Editing a minibinder against a DUF6950 domain-containing protein

The surface that this binder covers on its target, a DUF6950 domain-containing protein, is built largely from β-strands, bordered by loops and helices. It mixes aromatic and aliphatic side chains with charged ones. The binder is a 79-residue miniprotein. All structures and binding effects here are computed rather than measured, and they may be mistaken.

Target sequence: MVRRDDWEARLGRFIADNRARPFEWGQHDCILMACAAVEAMTGFDAAKAYRGQYTDRAGSAKALRELGEGTLLKTVDAVFKRKPPSFAQRGDLVWFAGSVGVCMGAQGLFVGEERLADKAGLTMREGLIAIPRRDFVKAWAV

Starting binder sequence: NSDEPDPNATYIMRMIRDKNGKITKIRLSVVFPENEGLKESELPSIVATKSDDGTIRPFIPKGYFPDSLAEEALSLLQQ

At the outset, the binder's third strand pairs with the target backbone at A97, and its fourth strand pairs at E113. Between these sites, binder F59 rests among target F96, A97, F110, I129 and I131. Binder F32, E34 and Y64 gather around target R57. Each candidate is made from, and compared with, the best design so far, called the parent sequence. Edits always refer to binder positions.

The first candidate combines N35D and S41D, both in a loop, and likely wins on binding against the parent sequence. Position 35 makes no lasting contact with the target in either form. S41 only grazes the target, whereas D41 hydrogen-bonds to target W95 through a backbone contact, lies against V137 and forms a salt bridge with K138. Binder E42 gives up K138, and binder D6 loses its bridge to target R57. The new contacts suggest that S41D is the useful edit, although the pair is not separated. Both edits enter the parent sequence.

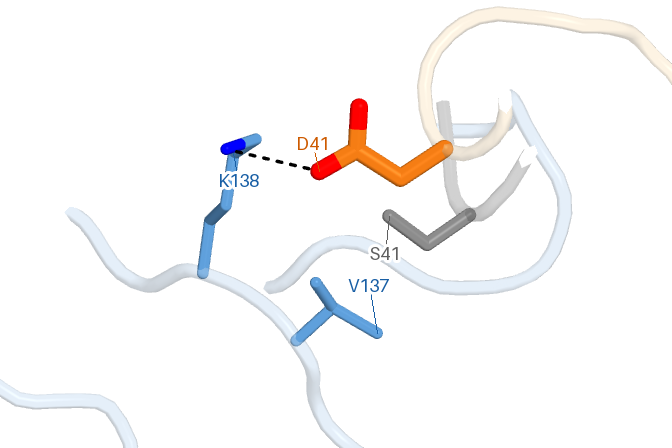
S41D beside target V137 and K138, with the old side chain in gray, the new one in orange and target residues in blue. Here and below, any dashes link polar atoms that lie close in one sampled model; a bond that most other predictions lack is treated as absent in the text.

Given D67E, in the binder's helix, the model expects essentially unaltered binding. D67 has no stable partner, while the longer glutamate reaches target R115. However, binder E71 loses its own salt bridge to that arginine, and binder D41 loses its bridge to K138. One acid appears simply to replace another at R115. The parent sequence stands.

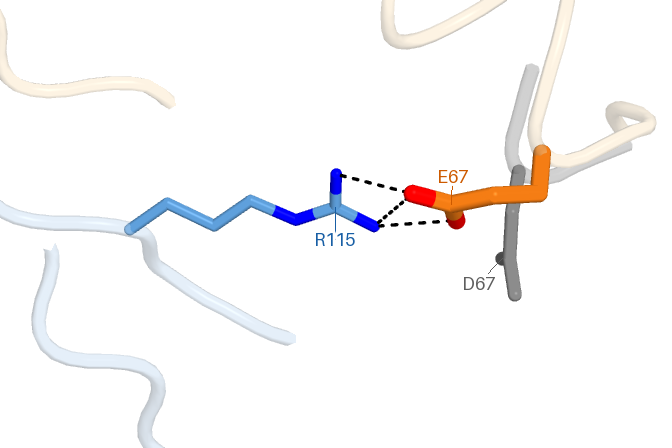
D67E with target R115.

One helical turn along, E71Q is predicted to leave affinity about the same. Glutamine keeps the size of glutamate but lacks its charge, so the salt bridge to target R115 gives way to glancing contact with R115 and L122. This bridge seems to be worth little, as is common for ion pairs exposed to water. The edit is not kept.

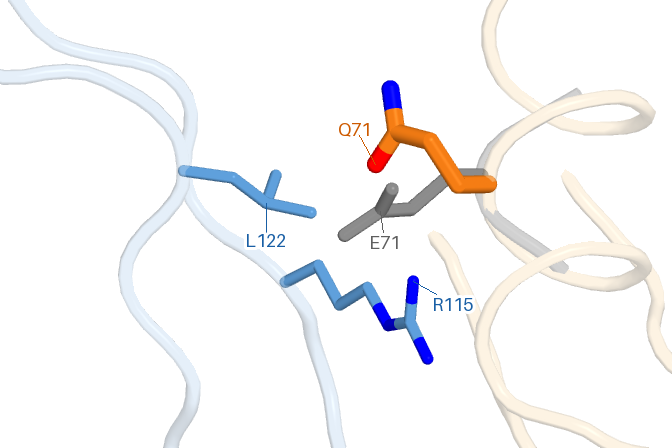
E71Q with target R115 and L122.

If the binder acquires G63Q, the complex is expected to be much less stable. This loop glycine lies lightly against target F23, W25 and R57. Glutamine presses against the two aromatic residues, but neighboring binder K62 loses contact with target F23 and G112, and binder P58 with E114. New contacts from binder F59 and K62 do not compensate. Glycine may be needed for the close fit, or for a backbone turn that other residues adopt poorly. G63 stays.

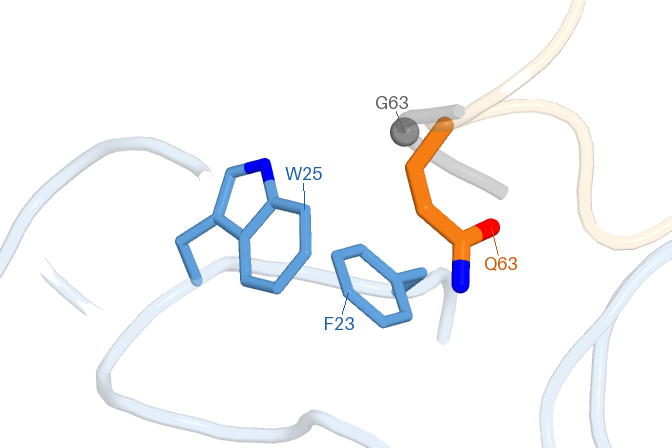
G63Q with target F23 and W25.

For E34H together with D41E, the model expects binding to hold roughly level. In the binder's loop, E34 bridges to target R57 and touches A61, while histidine only brushes R65. E41 reproduces the contacts of D41 with target W95, V137 and K138. Unless the two effects cancel, either acid serves at position 41 and the bridge from position 34 is dispensable. Neither edit is carried forward.

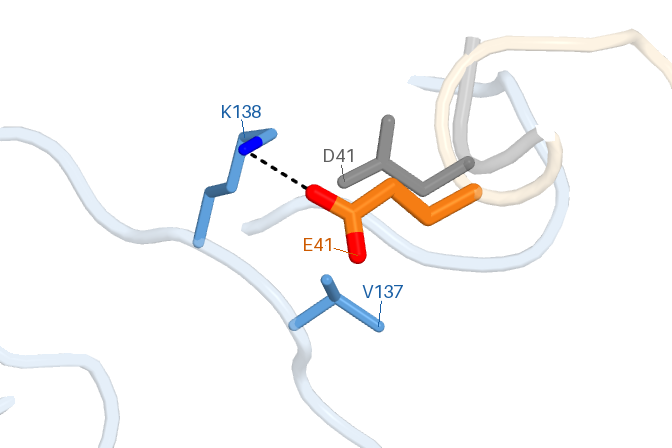
D41E with target V137 and K138.

The grip of the variant carrying F32M and E34L is predicted to loosen greatly. Methionine still lies against target R57, as phenylalanine does. Leucine cannot form the salt bridge of E34 and makes only faint contact with target A61 and R65, although binder D35 now pairs with R57. Because the previous candidate tolerates losing the E34 bridge, suspicion falls on F32M, but the pair does not settle the matter. Both edits are dropped.

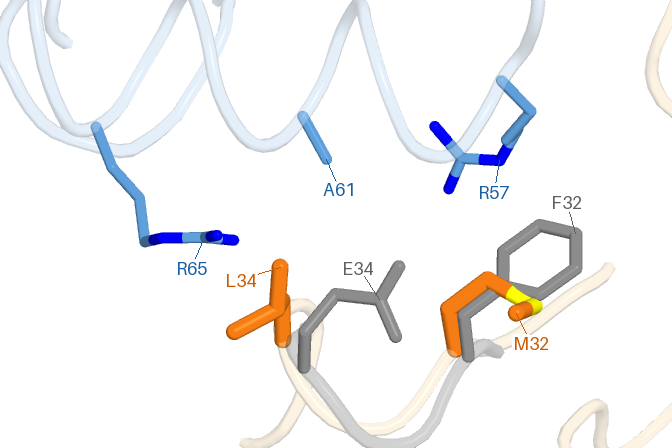
F32M and E34L with target R57, A61 and R65.

Against the parent sequence, F32L alone likely loses on binding by a wide margin. Leucine also touches target R57, so the mere presence of a contact does not explain the result. A flat aromatic ring can stack against arginine's guanidinium group and attract its positive charge, a cation–π interaction that neither leucine nor methionine offers. That is a plausible reason for the loss, and F32 is retained.

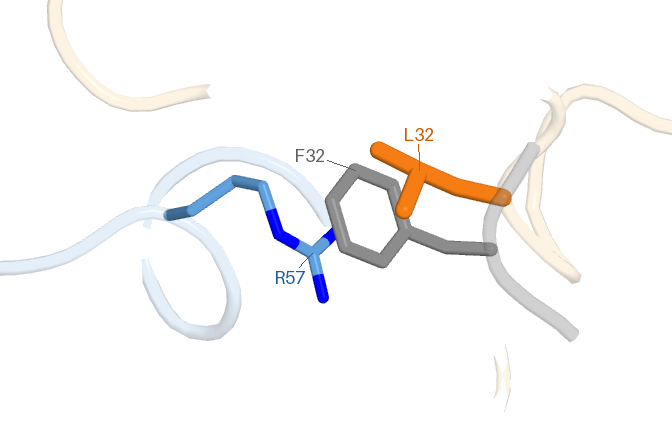
F32L with target R57.

Given P44Y and S45M, the model expects sharply diminished binding. In the parent sequence, P44 sits lightly against target A97 and G98, just before the binder's third strand, and S45 pairs its backbone with A97. The variant cannot be placed on the target with confidence, so its contacts are unknown. Two larger side chains may disrupt this close approach, but neither can be blamed individually. The pair is discarded.

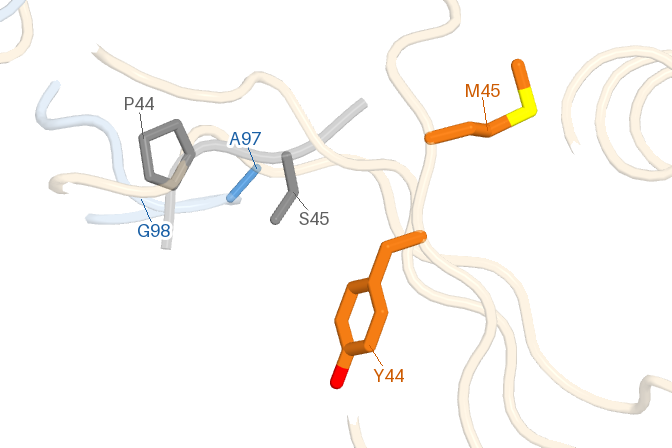
P44Y and S45M near target A97 and G98, with the variant laid onto the earlier design's pose.

In the loop leading to that strand, E42V decreases the predicted affinity. Glutamate lies against target L73. Valine keeps that contact and adds one with W95, while binder D41 loses its salt bridge to K138. The same bridge disappears harmlessly with D67E, so it is an incomplete explanation. A short, branched side chain may suit the loop less well, or the lost negative charge may matter near K138. E42 remains.

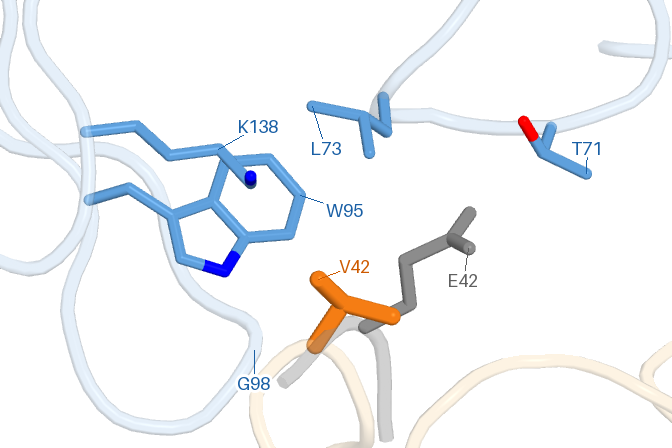
E42V with target T71, L73, W95, G98 and K138.

With I60A, in the binder's fourth strand, the complex is expected to be far less stable. Alanine preserves the backbone hydrogen bond to target E113 and still touches that residue, but it no longer reaches R115. Binder D41 and E71 also lose their salt bridges, while binder K62 gains one with target E126. Isoleucine favors strand geometry and can cover the nonpolar stems of charged side chains, and both properties probably help here. The parent sequence keeps I60.

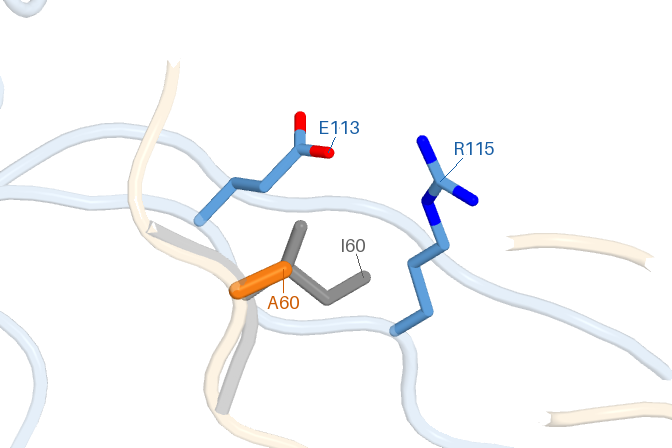
I60A with target E113 and R115.

For L74A, in the helix, the model expects binding to stay about level. Leucine only skims target R115 in the parent sequence, and alanine settles against it. Binder E71 loses its bridge to R115, and binder P58 its contact with E114. The comparison with I60A is instructive, since trimming a side chain near the same arginine appears costly in the strand and harmless here. The edit is not adopted.

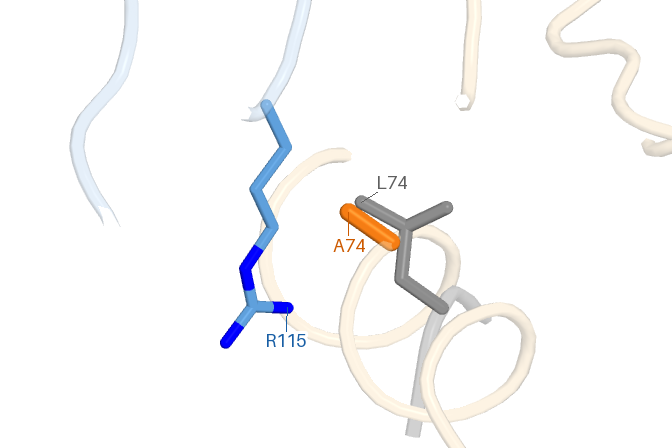
L74A with target R115.

The grip of the P44F variant is predicted to loosen markedly. The binder takes a different pose, in which phenylalanine has no lasting contact with the target, whereas proline lies near target A97 and G98. An aromatic residue at this position is thus enough to upset the modelled complex without any edit at S45. Proline probably contributes a compact, rigid entry into the strand, and it stays.

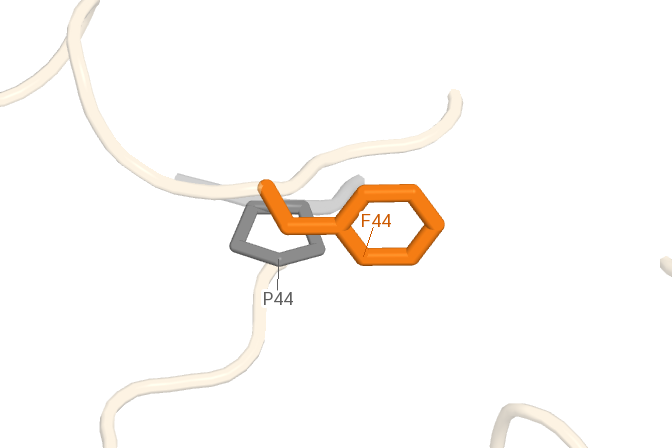
P44F, with the old binder laid onto the new pose and no target residue close enough to be drawn.

Against the parent sequence, F32E likely loses heavily on binding. Glutamate touches target R57 and forms a salt bridge with it, and binder Y64 gains a backbone hydrogen bond there. Binder E34 loses its bridge to R57, and target K138 switches from binder D41 to E42. Opposite charge apparently cannot replace the ring. With methionine, leucine and glutamate all faring poorly, the inference is that position 32 needs phenylalanine's shape or aromatic face. The edit is set aside.

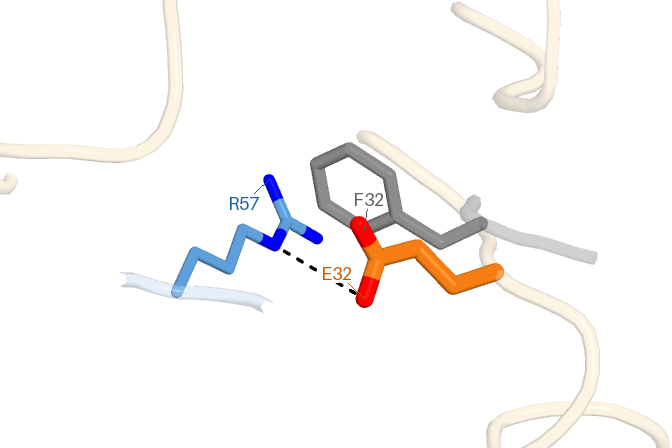
F32E with target R57.

Given S45D and E71Q, the model expects diminished binding. Aspartate retains serine's backbone pairing and contact with target A97, while Q71 again gives up the bridge to target R115. Since E71Q alone is about neutral, S45D is the likelier cause. The contacts do not show why, although aspartate is a poor strand former and is costly to shield from water. Neither edit is kept.

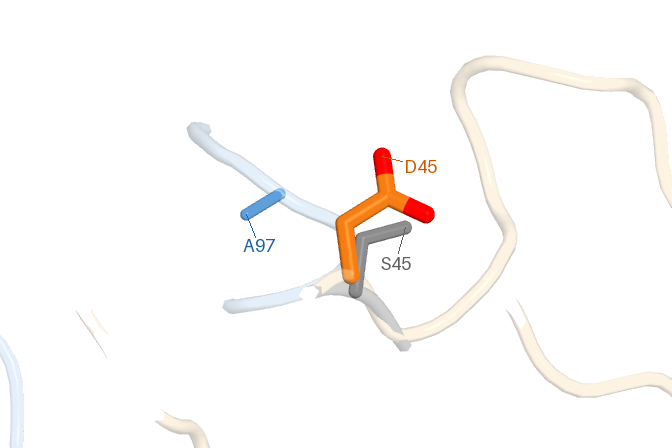
S45D with target A97.

Within the binder's helix, A73V increases the predicted affinity. Neither alanine nor valine makes lasting contact with the target. The differences lie elsewhere: binder T55 now touches target D118, and binder R57 forms a salt bridge with target E114, while the contact of binder P58 with E114 and the bridge from binder E71 to R115 disappear. Valine may adjust how the helix supports the fourth strand, an indirect effect that the contacts cannot confirm. A73V joins the parent sequence.

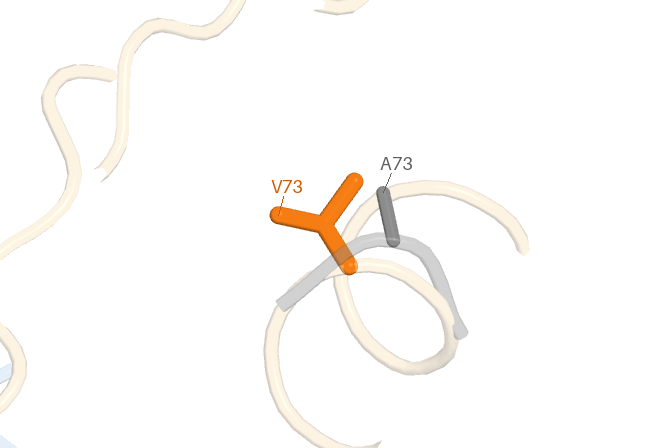
A73V, with no target residue close enough to be drawn.

If the binder acquires Q78V, near the end of the helix, the complex is expected to be less stable. Glutamine grazes target A117, and valine makes no persistent contact. So slight a contact hardly explains the loss, and valine's weaker preference for helices may contribute. Q78 is retained.

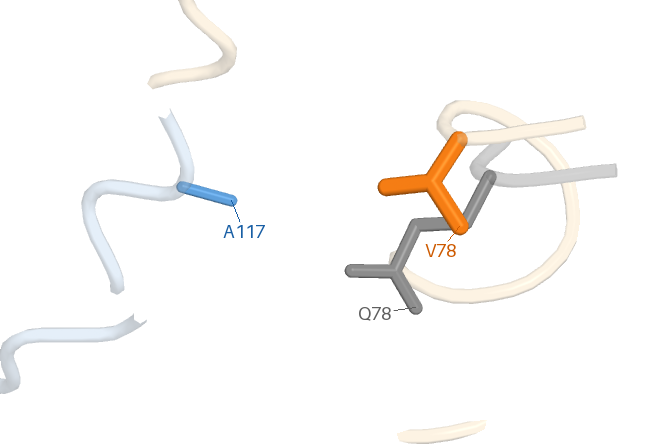
Q78V with target A117.

For P58M, in the fourth strand, the model expects binding to rise. Proline lies against target R115 but has no backbone NH to donate. Methionine keeps the contact and adds a backbone hydrogen bond with R115, although binder D41 loses contact with target V137. The likely benefit is that removing proline extends the pairing between binder and target strands. The edit is carried forward.

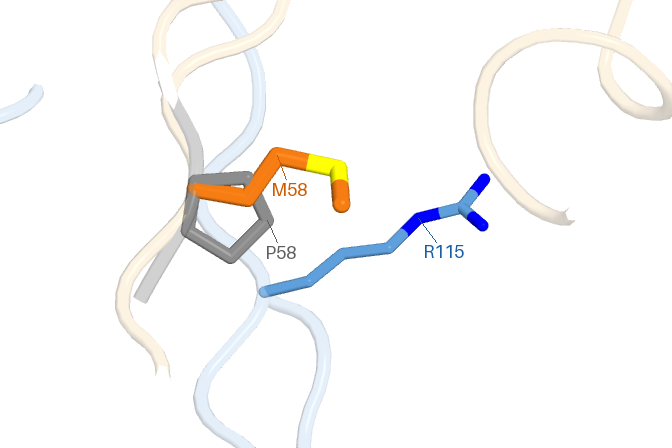
P58M with target R115.

The best design overall carries N35D, S41D, P58M and A73V. It is predicted to bind far better than the starting design, and its interface is modelled with confidence.

Final binder sequence: NSDEPDPNATYIMRMIRDKNGKITKIRLSVVFPEDEGLKEDELPSIVATKSDDGTIRMFIPKGYFPDSLAEEVLSLLQQ

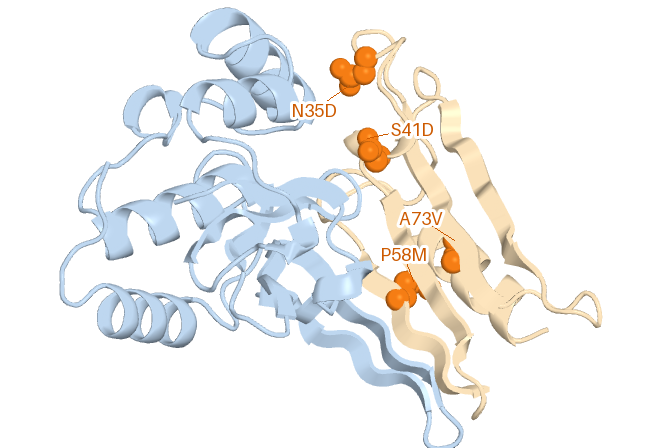
The final complex, with the target in pale blue, the binder in pale orange and side chains that differ from the start as orange spheres.

The predictions favor a binder that pairs its backbone with this target's strands. In the final model, binder I56, M58 and I60 pair with target A117, R115 and E113, and binder S45 pairs with A97. Position 58 benefits from a free backbone NH, and position 60 from a substantial nonpolar side chain. Binder F59 occupies the hydrophobic patch around target F96, F110, I129 and I131, while binder K62 bridges to E113 and Y64 lies against W25, though none of these three is tested by an edit.

Around the strands, the predictions favor phenylalanine at position 32 against target R57, an acid at 41 near K138, glutamate over valine at 42, valine at 73 and glutamine over valine at 78. They favor keeping P44, S45 and G63, where bulkier or charged replacements fare poorly. The acids at positions 34, 67 and 71 and the leucine at 74 appear more negotiable. Above all, the predictions argue against trading an aromatic ring, a well-filled strand position or a compact turn for an extra salt bridge or surface contact.